Side-chain swaps in a minibinder against a pyridoxamine 5'-phosphate oxidase N-terminal domain-containing protein

Target sequence: MTTSGNVDTKQAPTTEPAWIFSYTATGPSLDWAWADERLSKARNFWLATPGPDGMPVCRPMWGFWQDNALWFSTVNRMTDHLQNDGRVVLHTESGDEVVIIEGKAERLFGKDLLQVISTGYREKYGHETVATDEGVFTPQGYGGPGYRLVPVKALGWVAPEFGTATRWTFPA

Starting binder sequence: SRLEDVIEFAEETDFWMLLAYLSKHLDVARELVEILREIVRKDPDVSRYVKATLKATEAFLAAQ

Computed backbone of the complex, before any changes:
């Protein structure tokens, strides 16, 4: 059994058709590579977190998709939500090439893991950051926790032809 | 009020996206810093997210 900080996220999910309305799978299911590409190319993501009384809060955020996981850092009220309940929904910006991830965001500790976020932010966004055992910070020392969103399942489709609707299920 | 709106904004916005936005809109950054200073001056116990936003924005402007 792997710990939350050592979960192997690289294993490909299983793929099956998803039902949308009364449509059966009239086209081929989308390969995970299709979704992976869109997650990898997305500049921003939408993340929904559970608020204190169960009201979902959805905000745009930075992050990068790597090894079948979203790596991100943030310093706002979502950190309080994630401390209480790590279940989240992540989706890309497009409503026509849809990718939706359901999973759990886990806070990361340790400089080696947090260096992954620091490196990714520099490479993707051009922002210099410093990883510590506790989080990801500007060189001036401002920042906060880092997280890894580990997917449980995902949905995707291509509008307007919903026959490609696909569900991906990740290893537990 | 305007100050309450700015507090909520600082608490709800992704820190890294905000810093990236401010780096491209220096007029906004300078205005924001003055509002955040007033907020913290009036209430030194205001949320840590407001204080973090203030400090990060000040450090960014000082580096210009």
């Amino acid at each position: 059994m792997t710990t939350s900080g050592n979960v192997d996220t690289k294993q490909a999910p299983t793929t099956e058709p998803a039902w949308i309305f009364s449509y059966t799978a009239t086209g081929p299911s989308l390969d995970w590579a299709w979704a992976d590409e869109r997650l990898s190319k997305a500049r921003n993501f939408w993340l929904a977190t559970p608020g204190p009384d169960g009201m979902p809060v959805c905000r745009p955020m930075w992050g990068f998709w790597q090894d079948n996981a979203l790596w991100f850092s943030t310093v706002n009220r979502m950190t309080d939500h994630l401390q209480n309940d790590g279940r989240v929904v992540l989706h890309t910006e497009s409503g026509d090439e849809v990718v939706i991830i359901e999973g759990k965001a886990e806070r990361l500790f340790g400089k080696d893991l947090l260096q992954v976020i620091s490196t990714g932010y520099r490479e993707k966004y051009g922002h210099e950051t410093v990883a510590t055992d506790e989080g990801v910070f500007t060189p001036q020392g401002y920042g906060g926790p880092g997280y890894r969103l580990v997917p449980v399942k995902a949905l995707g489709w291509v509008a307007p032809e919903f026959g490609t609707a696909t569900r991906w299920t990740f290893p537990a | 009020s305007r100050l309450e709106d700015v507090i909520e904004f600082a608490e709800e916005t992704d820190f890294w996206m905000l810093l990236a936005y401010l780096s491209k809109h220096l007029d906004v950054a300078r205005e924001l810093v003055e509002i955040l200073r007033e907020i913290v001056r009036k209430d030194p116990d205001v949320s840590r997210y407001v204080k973090a936003t203030l400090k990060a924005t000040e450090a960014f402007l000082a580096a210009q």

The target is a pyridoxamine 5'-phosphate oxidase N-terminal domain-containing protein from Actinomycetes, possibly a single domain of it. The site combines a largely hydrophobic patch (target M61, W62, Y121 and V136), a mostly polar stretch (target S73 to D80) and a strand carrying target Y142 and G143. The 64-residue binder meets it with the end of helix 1, the following loop, and helices 2 and 4. All structures and binding effects described here are computed and would need experimental confirmation.

Each round is compared with the parent sequence, the best design up to that point, and swaps are carried forward only where stated. Target residues are labelled as such, and all others belong to the binder.

Round 1 tests D14->G with A59->R, and the predicted effect is strongly detrimental. In the parent sequence, loop residue D14 rests against target M61 and hydrogen bonds to target T74, while A59 in helix 4 touches target Q140 and Y142. The variant cannot be placed reliably on the target. Glycine may loosen the loop or arginine may crowd helix 4, but the two effects cannot be separated.

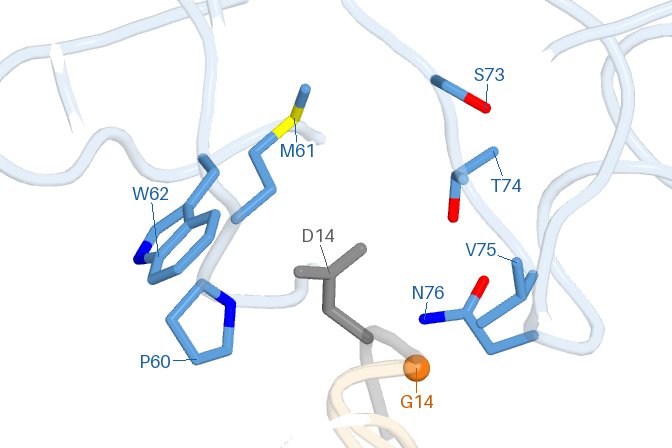
D14->G near target M61, T74 and N76, with the old side chain in gray, the new one in orange and target residues in blue. The close-ups each come from a single predicted structure, whose polar contacts are dashed; the description keeps to bonds found in a majority of the models.

Round 2 pairs W16->F with K55->E, and the computed verdict is neutral. In helix 2, phenylalanine retains the tryptophan's contacts with target W62, Y121, T129 and V136 but gives up target S73, F137 and T138. Position 55 in helix 4 lies against target Y142 with either charge. A smaller aromatic ring apparently fills enough of the hydrophobic patch.

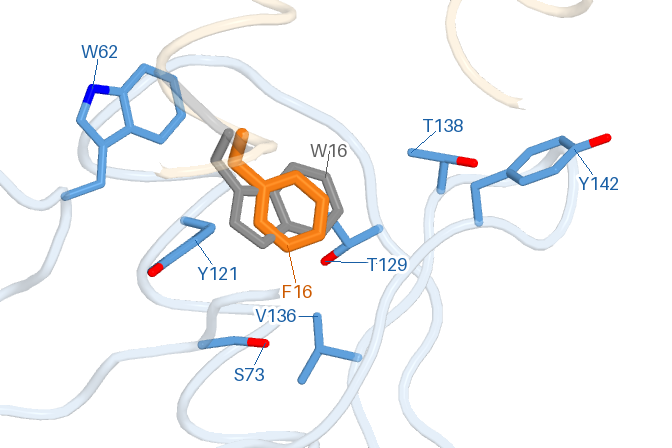
W16->F among target W62, Y121, T129 and V136.

With E12->N and R48->P in round 3, the binder is expected to bind about as tightly. E12 in helix 1 forms salt bridges with target R59 and R77, whereas asparagine only leans on target R59. Proline removes the salt bridge between helix 4 and target D80. These charge pairs seem to add little net benefit, as is common when water competes for them.

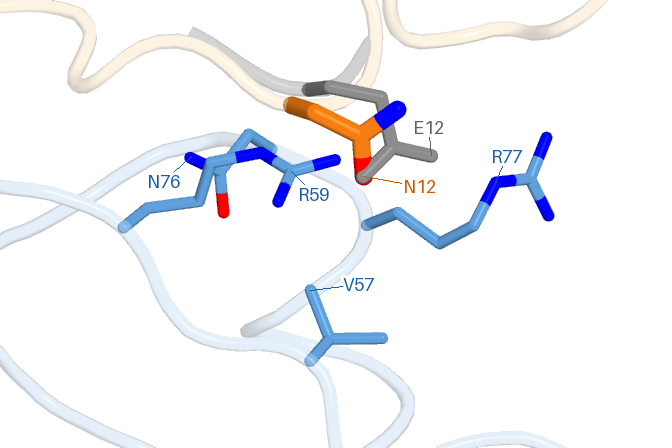
E12->N beside target R59, N76 and R77.

After E12->D alone in round 4, predicted affinity stays put. Aspartate is shorter by a methylene group, yet it preserves the salt bridges to target R59 and R77 and the backbone hydrogen bond to target N76.

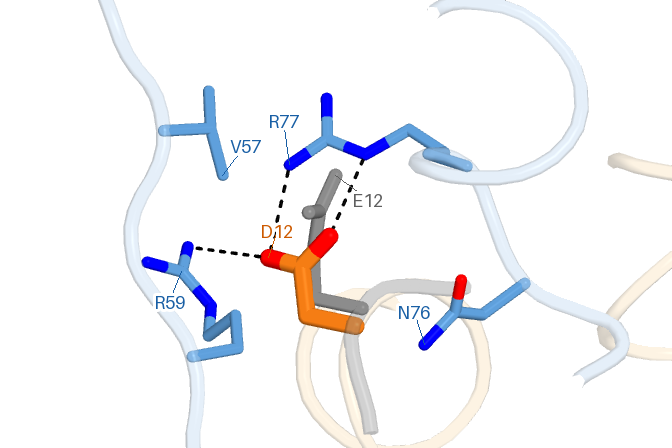
E12->D beside target R59, N76 and R77.

In round 5, A56->I can be called neutral for modelled binding. Both side chains meet target Y142 from helix 4. Elsewhere, F15 gains contact with target T138 and L19 with target H127, but neither these contacts nor the added bulk brings an evident advantage.

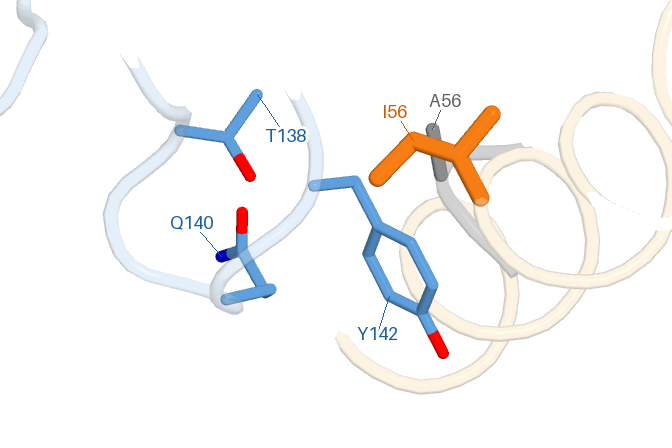
A56->I near target T138, Q140 and Y142.

Round 6 tests A56->G, and the predicted effect is inconsequential. Glycine only grazes target Y142. D14 loses its hydrogen bond to target T74 and F15 parts from target V75 and G143, while L19 reaches target H127. Since glycine, alanine and isoleucine fare alike, side-chain size at position 56 seems to matter little.

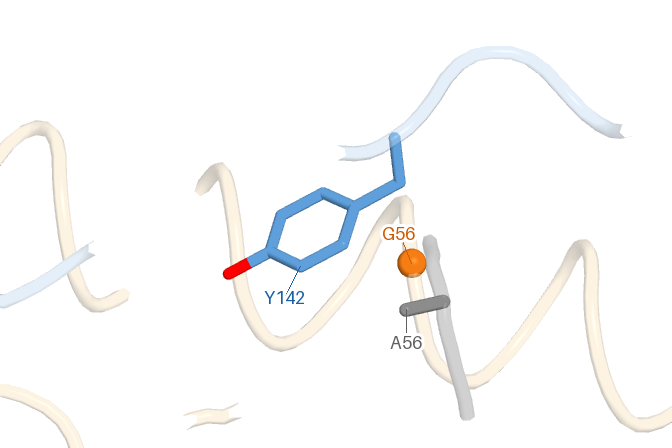
A56->G facing target Y142.

Round 7 combines E11->Y and T13->H, for a computed verdict of no change. In helix 1, tyrosine trades a salt bridge with target R77 for packing against target N76 and R77 and a hydrogen bond to target D80. F15 gains target T138, and D14 loses its bond to target T74. The backbone hydrogen bonds from position 11 to target R77 and from loop position 13 to target N76 persist, which may explain the tolerance.

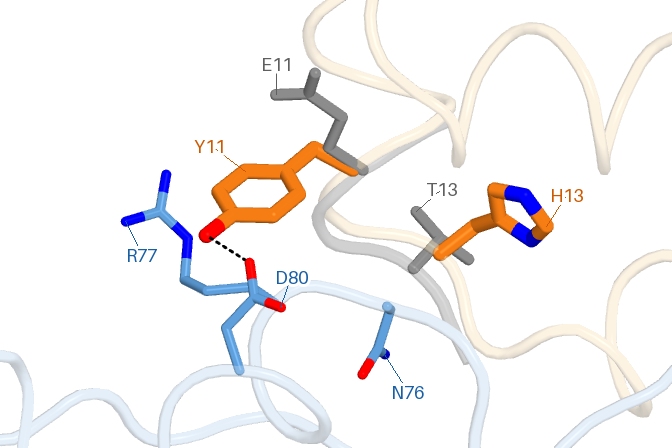
E11->Y and T13->H near target N76, R77 and D80.

With M17->L and A20->L in round 8, the binder is expected to bind less tightly. Both positions lie in helix 2, where M17 contacts target M61 and W62 and A20 also touches target W62. No dependable bound arrangement emerges for the variant. Branched leucine may fit this surface poorly at either position, but neither swap is tested alone.

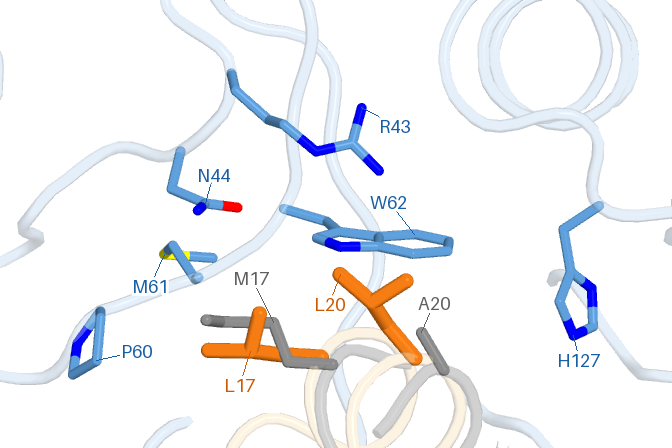
M17->L and A20->L near target N44, M61, W62 and H127.

After T13->L in round 9, predicted affinity holds steady. Leucine makes only glancing contact with target V75 and N76. The backbone hydrogen bond to target N76 disappears, as does the bond from D14 to target T74, suggesting that neither is essential.

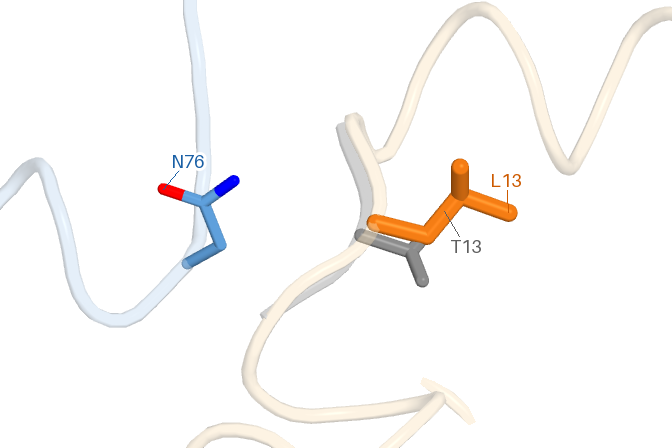
T13->L beside target N76.

In round 10, D14->Q with Y49->K is a setback for modelled binding. Y49 in helix 4 normally lies across target V75, N76, R77 and D80 and hydrogen bonds to target T79 and D80. The variant's placement is too uncertain to assign contacts. Lysine probably cannot replace the broad phenol ring, and glutamine may be too long for the loop position beside target M61 and T74.

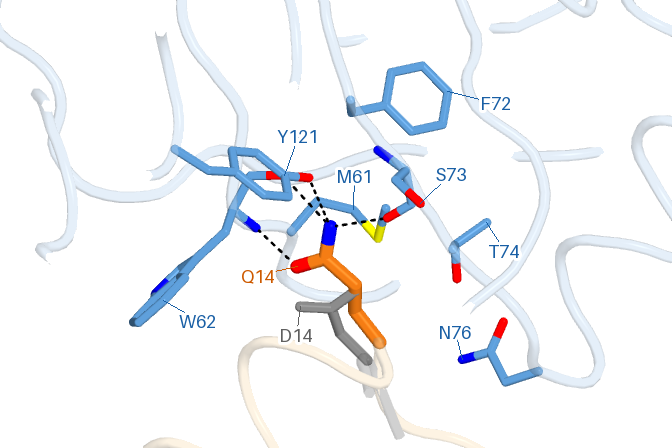
D14->Q among target M61, W62, S73 and T74.

Round 11 tests D14->V with A20->I, and the predicted effect is strongly detrimental. Again there is no reliable model of the complex. Valine lacks the carboxylate that D14 offers target T74, and isoleucine introduces a beta-branched side chain, less favorable in a helix, where alanine meets target W62. Either could account for the loss.

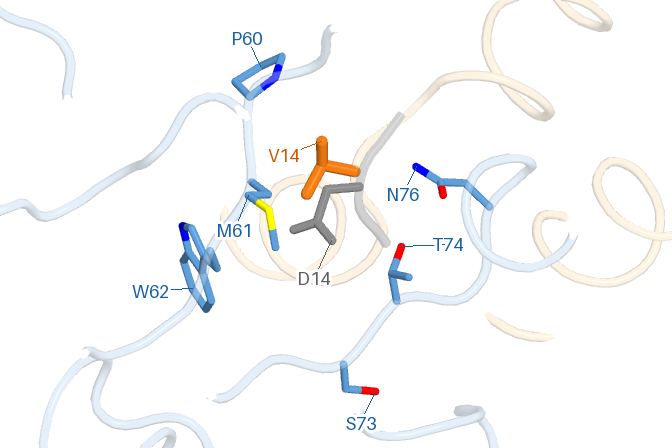
D14->V among target M61, W62, T74 and N76.

Round 12 introduces A52->H, and the computed verdict is a large gain. Alanine at this helix 4 position has no lasting contact with the target. Histidine reaches target V75, Y142 and G143 and hydrogen bonds to the backbone of target G143, while F15 shifts from target G143 to target T138. The imidazole ring probably helps by filling unused space and satisfying a backbone polar group. This variant becomes the parent sequence.

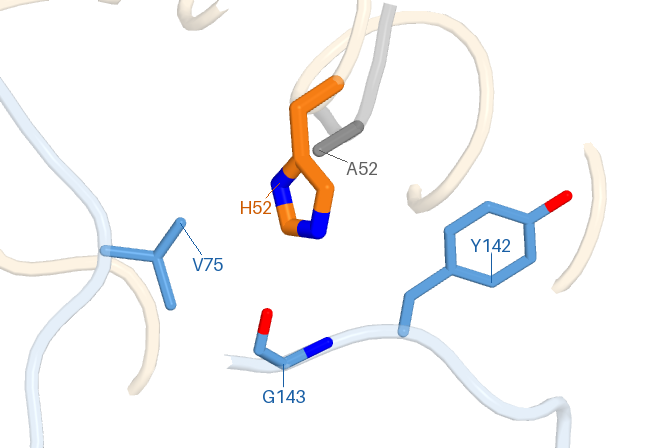
A52->H beside target V75, Y142 and G143.

With H52->A and K55->D in round 13, the binder is expected to bind far less tightly. The histidine's packing and hydrogen bond vanish, and F15 returns to target G143. Aspartate at 55 still touches target Y142. Given round 12, removal of histidine is the likely main cause, although aspartate may contribute.

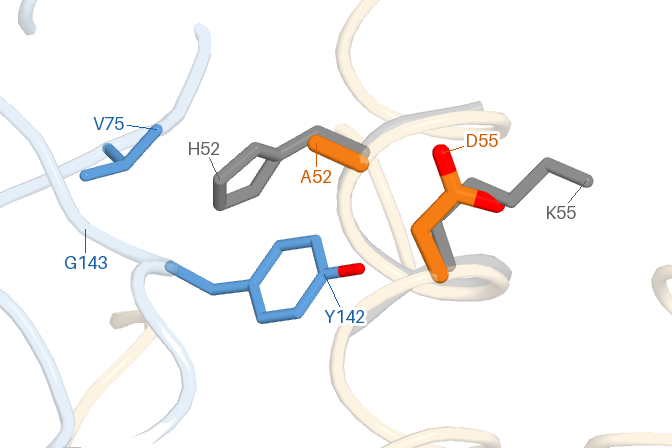
H52->A and K55->D near target V75, Y142 and G143.

After A20->G and F60->M in round 14, predicted affinity increases. Glycine merely brushes target W62 and H127, but its neighbors engage further: M17 meets target N44, L19 meets target H127, and the F15 backbone hydrogen bonds to target T74. Removing the methyl group may let helix 2 settle differently. Position 60 in helix 4 makes no persistent target contact before or after, though an indirect contribution remains possible. Both swaps enter the parent sequence.

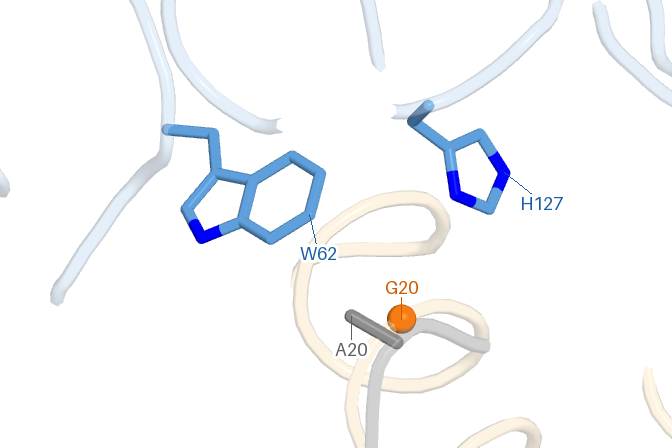
A20->G near target W62 and H127.

In round 15, D14->Y with Y49->T is a major setback for modelled binding. Y14 spreads over target M61, W62, S73 and T74, hydrogen bonding to target Y121 and the backbone of target W62 and S73. Threonine at 49, however, touches only target N76 and lacks the tyrosine's hydrogen bonds. H52 also loses target V75, and E12 its backbone bond to target N76. The damage around position 49 plausibly outweighs the new contacts, though Y14 may carry its own cost.

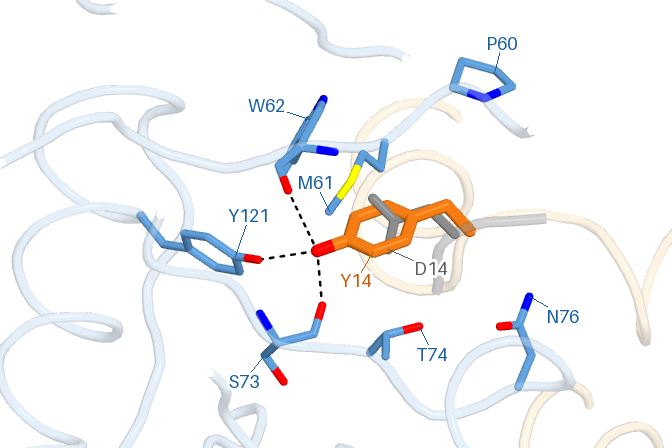
D14->Y among target M61, W62, S73, T74 and Y121.

Round 16 tests A10->V with L19->H, and the predicted effect is beneficial. In helix 1, valine just reaches target N76, where alanine has no stable contact. In helix 2, position 19 moves from target H127 to target T138. E12 loses its backbone bond to target N76, and F15 leaves target Y142. These modest changes do not clearly explain the gain or identify the swap responsible. Both are carried into the parent sequence.

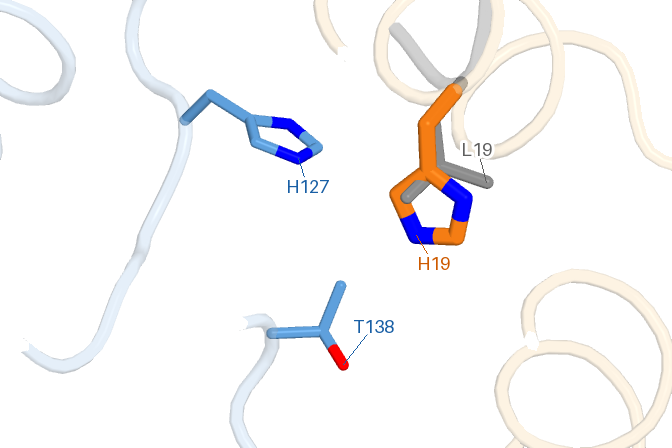
L19->H near target H127 and T138.

Round 17 introduces G20->H, and the computed verdict is neutral. Histidine packs against target W62 and H127, which glycine scarcely reaches, and hydrogen bonds to target H127, but M17 loses target N44. The changes may offset each other, and they suggest that bulk alone is no obstacle at position 20. The parent sequence keeps glycine.

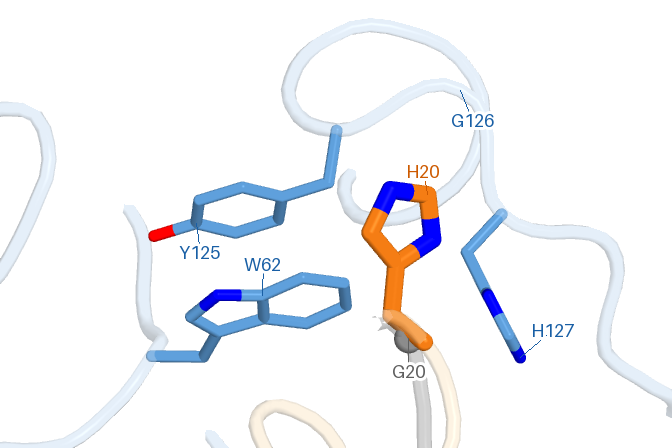
G20->H near target W62, Y125 and H127.

The best design overall is that of round 16, carrying A10->V, L19->H, A20->G, A52->H and F60->M. It is predicted to bind far better than the starting binder, with a well-defined modelled interface.

Final binder sequence: SRLEDVIEFVEETDFWMLHGYLSKHLDVARELVEILREIVRKDPDVSRYVKHTLKATEAMLAAQ

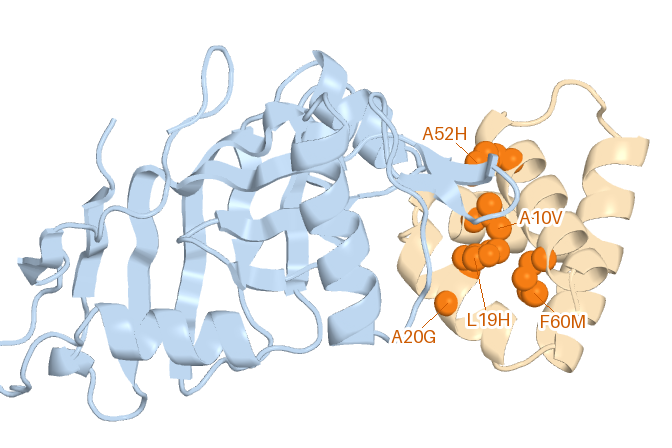
The whole final complex, with the target in pale blue, the binder in pale orange and side chains that differ from the start as orange spheres.

The predictions favor a binder that presents two polar rings from helix 4. Histidine at 52, against target V75, Y142 and G143, has the clearest support because it is tested alone. Tyrosine at 49 spans target V75 to D80, and both variants replacing it fare worse. On the loop and helix 2, the favored arrangement has aspartate at 14 beside target M61 and T74, an aromatic ring at 16 in the hydrophobic patch, and methionine at 17 on target M61 and W62. F15 contacts target V75 and T138 but is never varied. Glycine at 20 with methionine at 60, and valine at 10 with histidine at 19, are favored as pairs, and histidine serves about equally well at 20.

Positions 11, 12, 13, 48 and 56 appear tolerant of the swaps tried, as does 55 of glutamate. The predictions argue against removing H52 and, on the weaker evidence of paired swaps, against replacing D14 or Y49, or placing leucine at 17, leucine or isoleucine at 20, or arginine at 59. Additional contacts alone do not ensure better predicted binding.